# Which nanobody side chains suit the YcfA surface?

The target is YcfA, a small bacterial protein; the stretch modelled here may be only one domain of it.

Target sequence: MKSISGKEFAKILEQNGWQLLRINGSHHIYGKPNNPARISVPIHGNQALKPGLLRYFLKVANLTDNDL

The site combines helix residues Y56, K59 and V60, strand residues L21, R22 and I29, and loop residues N34 to R38 plus N62. It therefore offers a positive patch (R22, R38, K59), an aromatic ring (Y56), a small nonpolar stretch (P36, A37) and several polar asparagines.

The binder is a nanobody of 118 residues, numbered sequentially along the chain and not by an antibody scheme.

Starting nanobody: QVQLQESGGGLVQAGGSLRLSCAASGSISSFNAVGWYRQAPGKEREFVAAIIIDDFTDYADSVKGRFTISRDNAKNTVYLQMNSLKPEDTAVYYCAVQGRRPRSNVYWGQGTQVTVSS

Predicted structure:
């Protein structure tokens, strides 16, 4: 699985219809209109997301490695 | 196809409590997210609360500390415990889920009316 930062993943979310709802500390909370799913992306400069966390986010966002 | 049925709505005095239930025809553990929305007359439908995979929860600011979302996977049921109800909580409450496969469709219940009298 490709390694990407929280900042890079947040941009991919926006490209796929997810919107920034709020910022809570280092976490940027994303949602999609009329969708109960939420994605809390930790943003720490250019630090890569842990692979397990990225896999979890992909599941919630209904995305795959091909979208990275 | 997922079918959702809400129950537990009704008339309650301000300061009171209600517990809403949403029964799902499929396994709720297979959904990406389950949640509650509400729509008051003349207003847009608004988010209330959600449970995400691994029991991450989110709430609208207007209900934090008063409402609690939970689920019972064995019963395929999602709950919304509503405490300290206010007249502005009056609305039709809808259960919603985001499915996984083959498409990430959002499925909606028919709604249950909650009316909070002052």
């Amino acid at each position: 699985m490709k390694s990407i930062s929280g900042k890079e993943f947040a941009k991919i979310l926006e490209q796929n219809g997810w919107q920034l709802l709020r910022i809570n500390g280092s976490h940027h909370i994303y949602g999609k209109p009329n969708n109960p799913a939420r994605i809390s992306v930790p943003i720490h400069g250019n630090q890569a997301l842990k692979p397990g966390l990225l896999r979890y986010f992909l599941k919630v966002a209904n995305l795959t490695d091909n979208d990275l | 196809q997922v079918q959702l049925q809400e129950s537990g709505g009704g008339l309650v005095q301000a300061g009171g409590s209600l517990r809403l239930s949403c029964a799902a025809s499929g396994s709720i553990s297979s959904f990406n997210a389950v949640g509650w929305y509400r729509q008051a007359p003349g207003k847009e439908r608004e988010f209330v609360a959600a449970i995400i995979i691994d029991d991450f929860t989110d709430y609208a600011d207007s209900v934090k500390g008063r409402f609690t979302i939970s689920r019972d996977n064995a019963k395929n049921t999602v709950y919304l415990q509503m405490n300290s109800l206010k007249p502005e909580d009056t609305a039709v409450y809808y259960c919603a889920v985001q499915g996984r496969r083959p498409r990430s469709n959002v499925y909606w219940g028919q709604g249950t009316q909650v009316t909070v009298s002052s």

In the starting model, binder D58 in CDR2 formed salt bridges with target R22 and R38. Binder I52 and I53, also in CDR2, covered A37, R38, V60 and Y56. A33 and A50 sat against P36, while Q98, S104 and V106 in CDR3 met N35 and N62. Framework residues Y37, F47 and W108 filled in the edges.

All of these structures, and every effect on binding below, are presumably sensible guesses from a structure prediction model; nothing was measured. Each trial is compared with the working design, meaning the best one so far.

## Trial 1: G35R

Binder G35, in CDR1, has no side chain and only grazed target P36. The replacement put a long, positively charged side chain there. It was inferior by the score, by a wide margin, and the model settled on no clear placement for R35. The likely reason is bulk and charge where there had been neither. The working design kept G35.

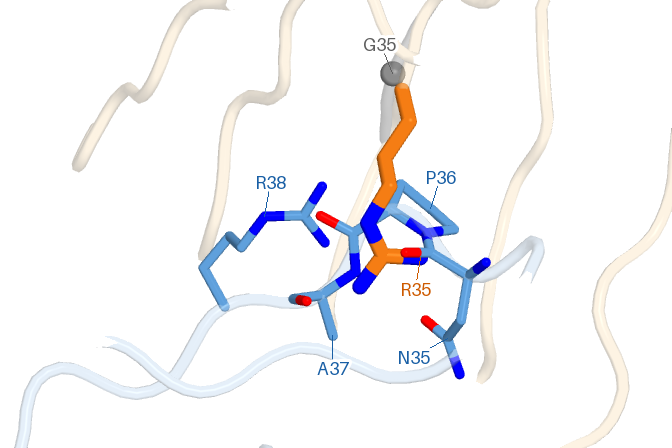
G35R in close-up, with the old side chain gray, the new one orange and target residues N35, P36, A37 and R38 blue. These views use one predicted model apiece and draw its polar contacts as dashes; the text follows the consensus of the predictions, so the two can differ.

## Trial 2: V106W

V106, in CDR3, made nonpolar contact with target N35. Tryptophan is also nonpolar but far larger. This replacement is expected to hurt binding badly, and W106 had no reliable position against the target. Size is the probable problem, since the nonpolar character was retained. V106 stayed.

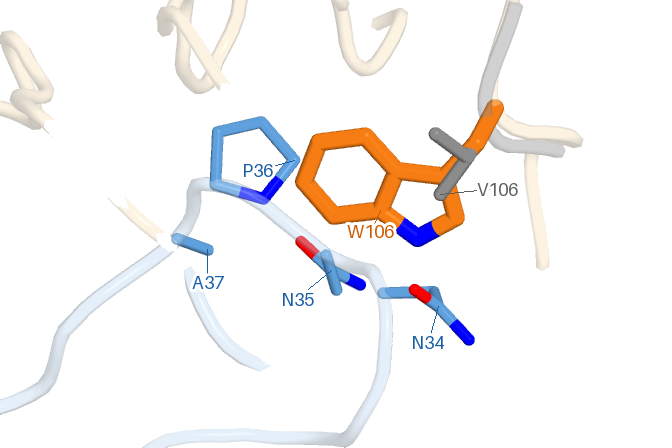
V106W in close-up, with target residues N34, N35, P36 and A37.

## Trial 3: A50D

A50, in CDR2, rested its small side chain against target P36. Aspartate brought a negative charge to that spot. By the score the variant was far inferior, with no dependable pose for D50. A charge beside a nonpolar proline probably gains little to offset the water it gives up. The working design went on with A50.

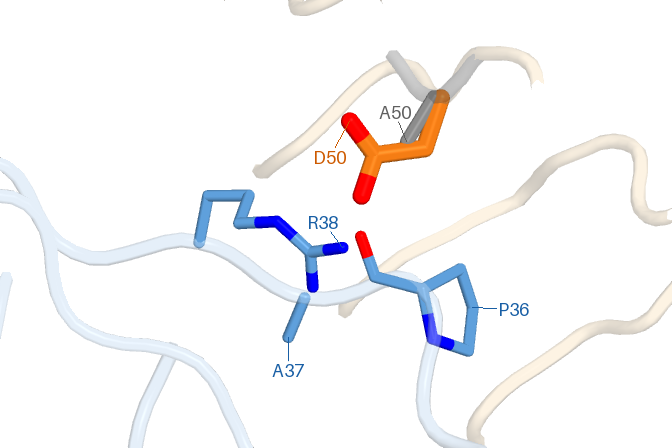
A50D in close-up, with target residues P36, A37 and R38.

## Trial 4: I53F

I53, in CDR2, lay against target Y56, and its backbone also hydrogen-bonded to that residue. Phenylalanine kept the position nonpolar and made it aromatic. The replacement was superior by the score and joined the working design. F53 still covered Y56, though the backbone hydrogen bond was gone, and Q98 now hydrogen-bonded to the backbone of V60. Aromatic contact between F53 and Y56 may account for the gain.

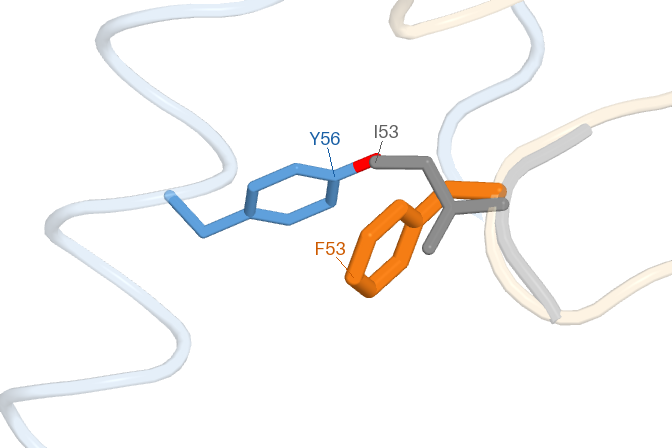
I53F in close-up, with target residue Y56.

## Trial 5: A50P

Position 50 came up again, its alanine still against target P36. Proline is nonpolar and only modestly larger, but it makes the backbone more rigid. It is expected to hurt binding severely, and P50 was not placed with any confidence. Rigidity is a plausible cause, as the polarity had not changed. A50 was retained.

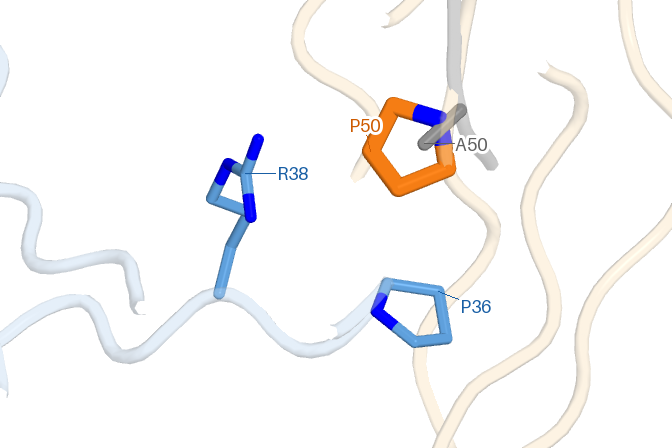
A50P in close-up, with target residues P36 and R38.

## Trial 6: D58N

D58, in CDR2, held salt bridges to target R22 and R38. Asparagine is almost the same size but carries no charge. The variant was inferior by the score, and heavily so, with no trustworthy pose for N58. Losing the negative charge opposite two arginines is the natural explanation. D58 remained in place.

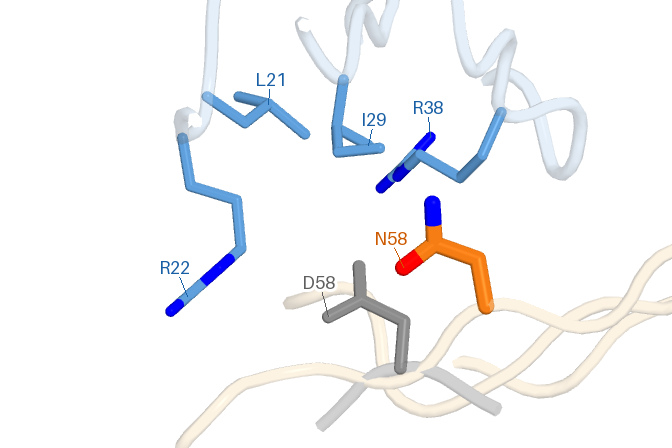
D58N in close-up, with target residues L21, R22, I29 and R38.

## Trial 7: I52M

I52, next to F53 in CDR2, was by now in contact with target R38. Methionine is also nonpolar, but longer and more flexible. This replacement is expected to help, and it became part of the working design. M52 touched A37 as well as R38, so its flexible chain may simply fit this stretch better.

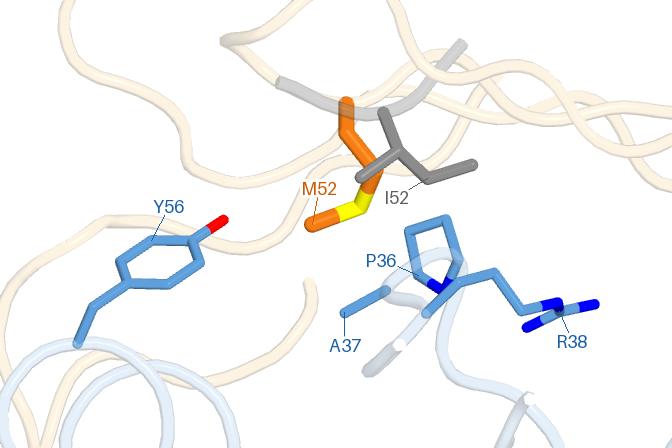
I52M in close-up, with target residues P36, A37, R38 and Y56.

## Trial 8: R103P

R103, in CDR3, came close to target N62 without making much contact. Proline removed the charge and most of the length. By the score the two were roughly level, and P103 was just as loosely placed near N62. Arginine had apparently been contributing little here. The working design kept R103.

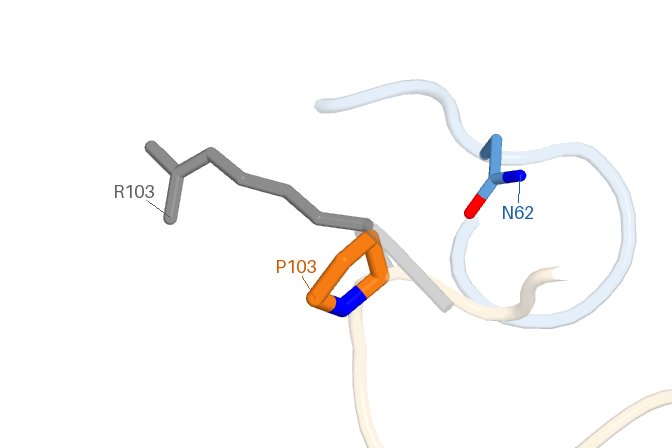
R103P in close-up, with target residue N62.

## Trial 9: V106L

V106 now touched both N35 and P36 of the target. Leucine is a slightly larger nonpolar side chain. The score barely separated the two, so V106 stayed. L106 kept N35 but lost P36, and binder R101 ended up near target K59, a pairing of like charges. Either change could have cancelled a benefit from the added bulk.

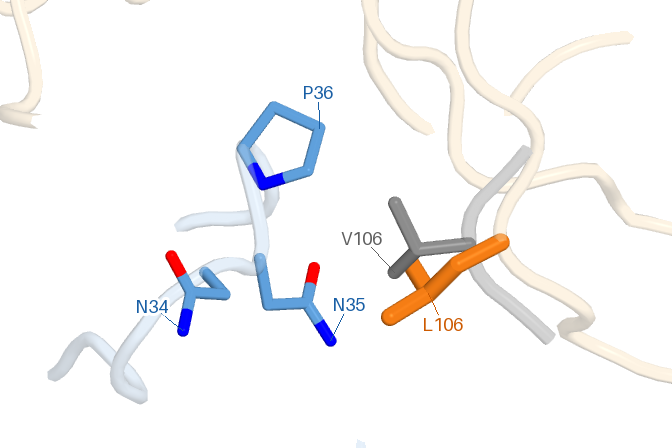
V106L in close-up, with target residues N34, N35 and P36.

## Trial 10: Q98N

Q98, in CDR3, hydrogen-bonded to the backbone of target V60. Asparagine has the same polar group on a shorter side chain. The outcome was about even, and Q98 was kept. N98 hydrogen-bonded to N35 and N62 instead, and N32, G99 and R101 gained hydrogen bonds too, while F56 lost its contact with I29. The longer list of contacts brought no predicted gain, and the contacts themselves don't say why.

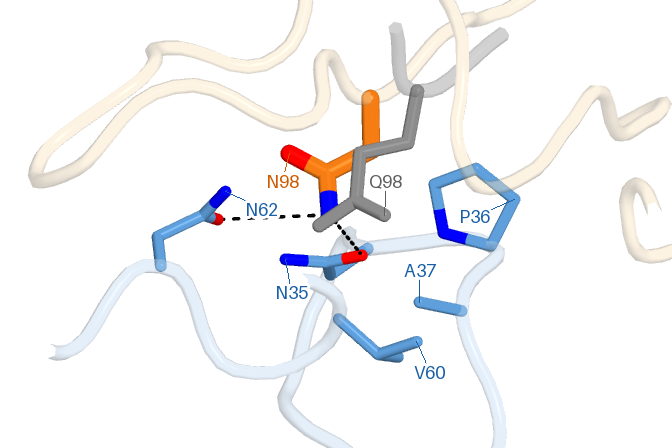
Q98N in close-up, with target residues N35, P36, A37, V60 and N62.

## Trial 11: P102G

P102, in CDR3, sat at the fringe of the interface near target N62. Glycine removed its side chain and loosened the backbone. The predicted effect was close to nil, so P102 stayed. The backbone of G102 did hydrogen-bond to K59, but any benefit may have been offset by the cost of a more flexible loop.

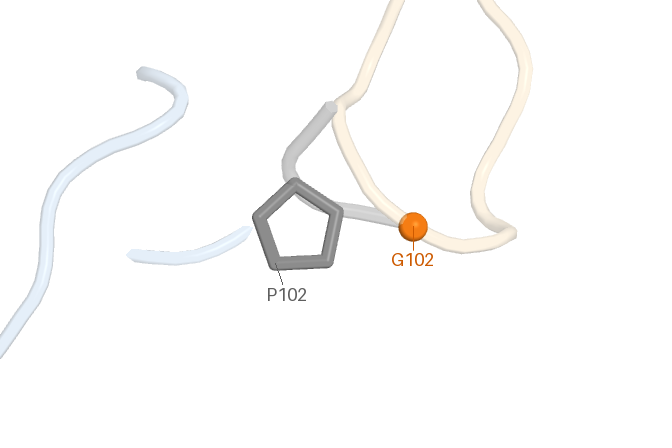
P102G in close-up, with no target residue near enough to be drawn.

## Trial 12: R103F

At position 103, arginine still did little more than approach target N62. Phenylalanine swapped its charge for an aromatic ring. The replacement was superior by the score and entered the working design. F103 reached Y56 and K59, and N32 exchanged its contact with V60 for a hydrogen bond to Y56. Because proline also removed the charge without helping, the ring's own contacts are the likelier source of the gain.

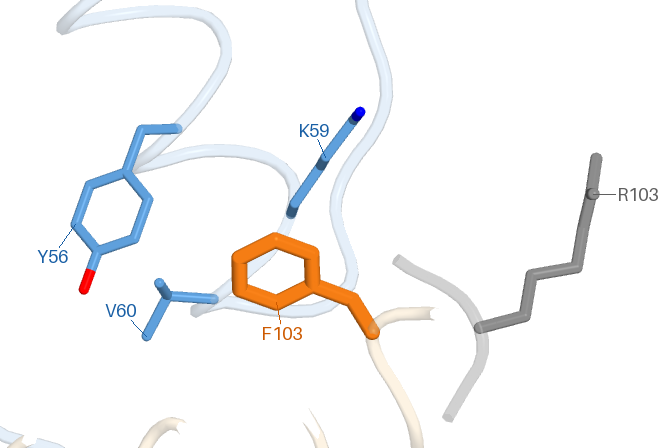
R103F in close-up, with target residues Y56, K59 and V60.

## Trial 13: Q98E

Q98 was still hydrogen-bonded to the backbone of V60. Glutamate is nearly the same size but negatively charged. It is expected to hurt binding a great deal, and E98 found no convincing pose. With K59 nearby, a negative charge might have looked promising, and the contacts don't explain why it failed to help. Q98 was retained.

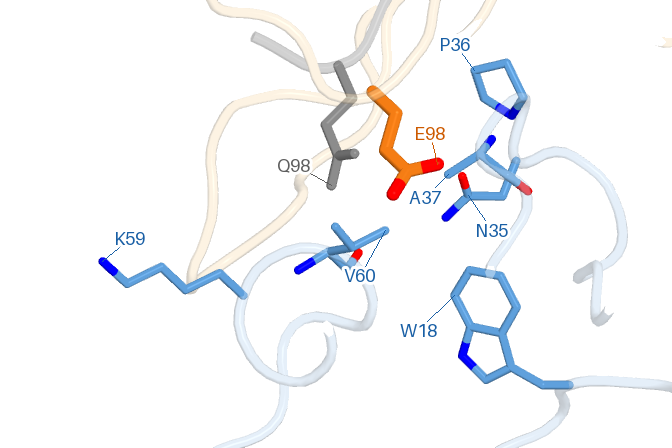
Q98E in close-up, with target residues W18, N35, P36, A37, K59 and V60.

## Trial 14: F103L

F103 was resting against target Y56 and K59. Leucine is nonpolar too, but smaller and without a ring. The variant was inferior by the score, so F103 stayed. L103 only skirted N62, and N32 lost its hydrogen bond to Y56, although S104 gained one to the backbone of K59. Leucine is probably too small to replace the ring's contacts.

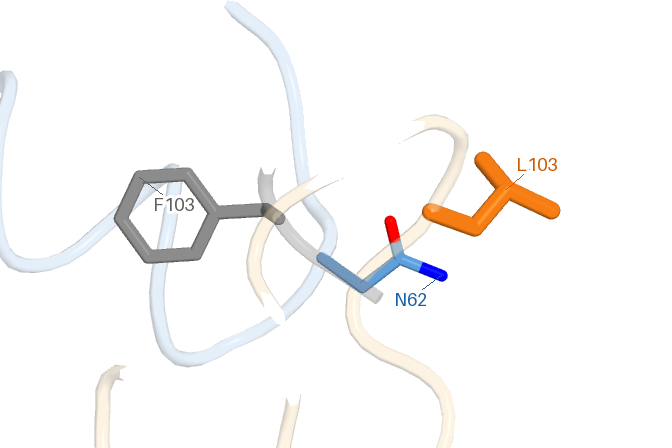
F103L in close-up, with target residue N62.

## Trial 15: F56W

F56, in CDR2, lay over target I29 and R38. Tryptophan is a larger aromatic side chain. This replacement is expected to hurt, and F56 was kept. W56 moved to R22 and the whole binder shifted, costing A33 its contacts with P36 and A37 and N32 its hydrogen bond to Y56. The extra bulk probably forced the move.

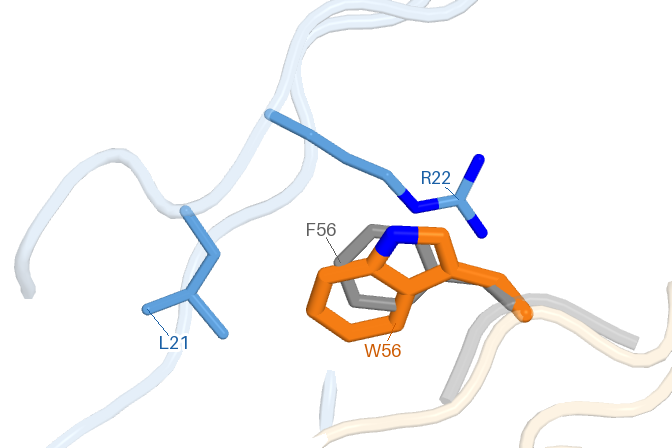
F56W in close-up, with target residues L21 and R22.

## Trial 16: M52I

M52 was covering target A37 and R38. This replacement restored the original isoleucine, now with F53 and F103 around it. It was inferior by the score by a wide margin, and M52 stayed. I52 touched A37, R38 and also V60, yet F103 lost both Y56 and K59. Methionine may leave room for F103 in a way that the stiffer, branched isoleucine does not.

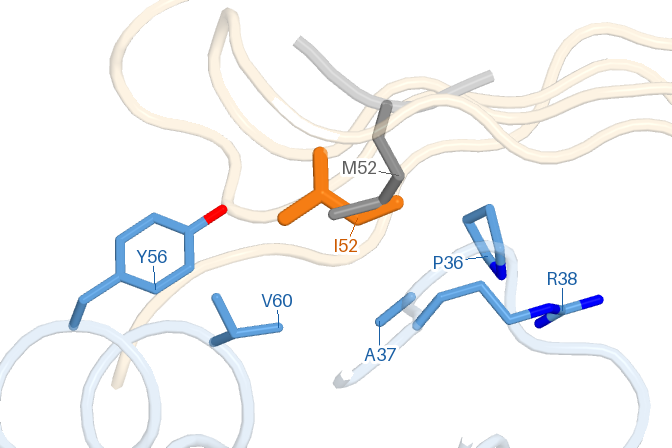
M52I in close-up, with target residues P36, A37, R38, Y56 and V60.

## Trial 17: A33F

A33, in CDR1, sat closely against target P36 and A37. Phenylalanine kept the spot nonpolar but added a full ring. It is expected to hurt binding greatly, and F33 had no settled pose. There is probably no space for a ring here. The working design held on to A33.

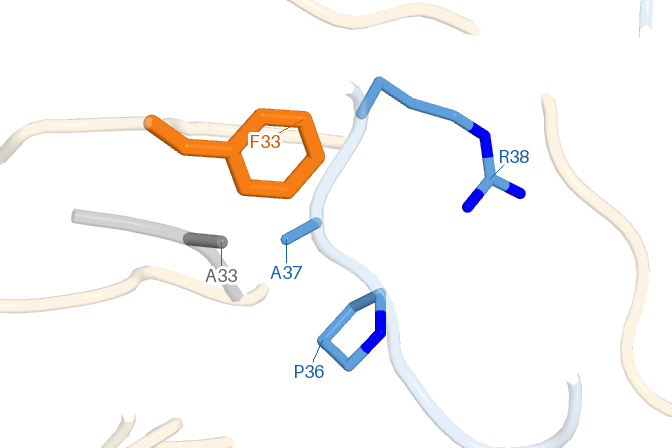
A33F in close-up, with target residues P36, A37 and R38.

## Trial 18: F53L

F53 was lying against target Y56. Leucine kept the position nonpolar but gave up the ring. By the score it was inferior, and F53 remained. L53 hardly reached Y56, and F103 lost its contacts with Y56 and K59, while M52 and N32 picked up V60. Like isoleucine before it, leucine seems a weaker partner for Y56 than an aromatic ring.

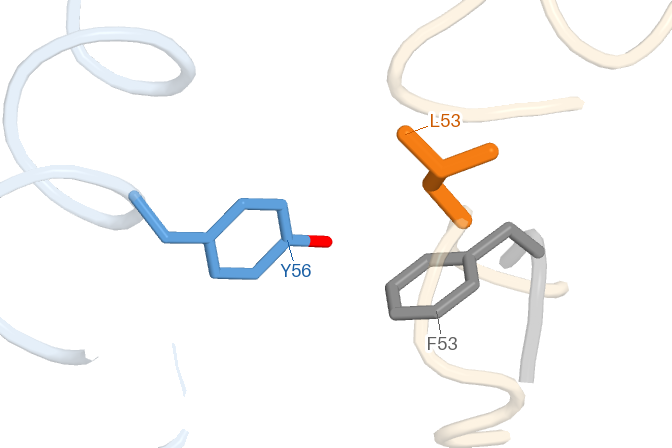
F53L in close-up, with target residue Y56.

## Trial 19: V34Y

V34, in CDR1, made only slight contact with target P36. Tyrosine is much larger and carries a polar hydroxyl. The variant was far inferior by the score, and V34 was kept. Y34 made no lasting contact itself, but the binder shifted, and A33 lost P36 and A37. Its size probably disturbed the neighboring residues.

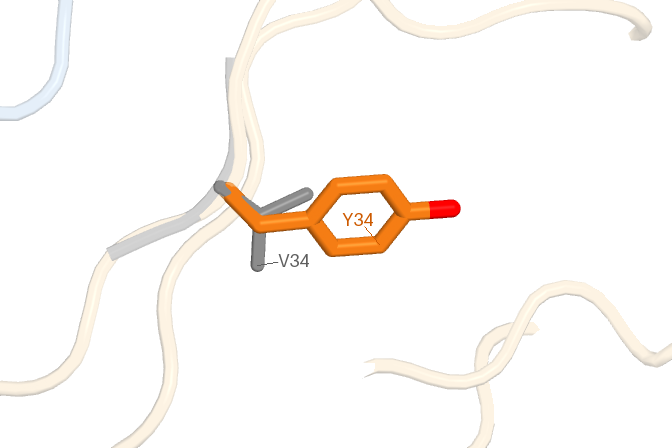
V34Y in close-up, with no target residue near enough to be drawn.

## The best design

The best design carries I52M, I53F and R103F, and is predicted to be far superior to the starting nanobody.

Final nanobody: QVQLQESGGGLVQAGGSLRLSCAASGSISSFNAVGWYRQAPGKEREFVAAIMFDDFTDYADSVKGRFTISRDNAKNTVYLQMNSLKPEDTAVYYCAVQGRRPFSNVYWGQGTQVTVSS

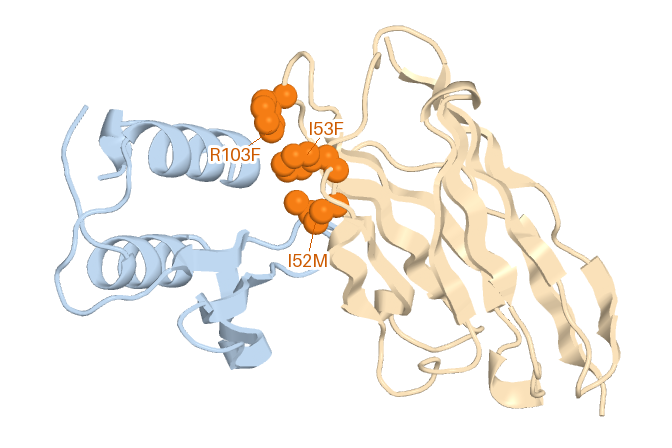
The whole final complex, with the target pale blue, the binder pale orange and the side chains that differ from the start as orange spheres.

## What this target wants from a binder

The predictions favor a negative charge at binder position 58, facing R22 and R38, since even the closely matched asparagine was expected to cost a lot. They also favor aromatic rings at 53 and 103 around Y56 and K59. Isoleucine and leucine both fell short of phenylalanine at 53, as did arginine, proline and leucine at 103.

Position 52 suits a flexible nonpolar side chain: methionine outscored isoleucine both before and after F103 arrived. Its advantage looked larger afterwards, so these positions may depend on each other.

Against P36 and A37, the binder should stay small. Alanine is favored at 33 and 50, where a ring, a charge or a proline was predicted to do serious harm. Nearby, G35 and V34 are also best left small. Position 106 tolerates valine or leucine but not tryptophan, and 56 prefers phenylalanine to tryptophan. Position 98 calls for a neutral polar side chain, glutamine or asparagine, and not glutamate, though the reason is unclear.

N32, Y37, F47 and W108 also touch the target in the final model, but they were never varied, so their importance remains open. Contact counts deserve caution too, because several variants gained contacts without any predicted benefit.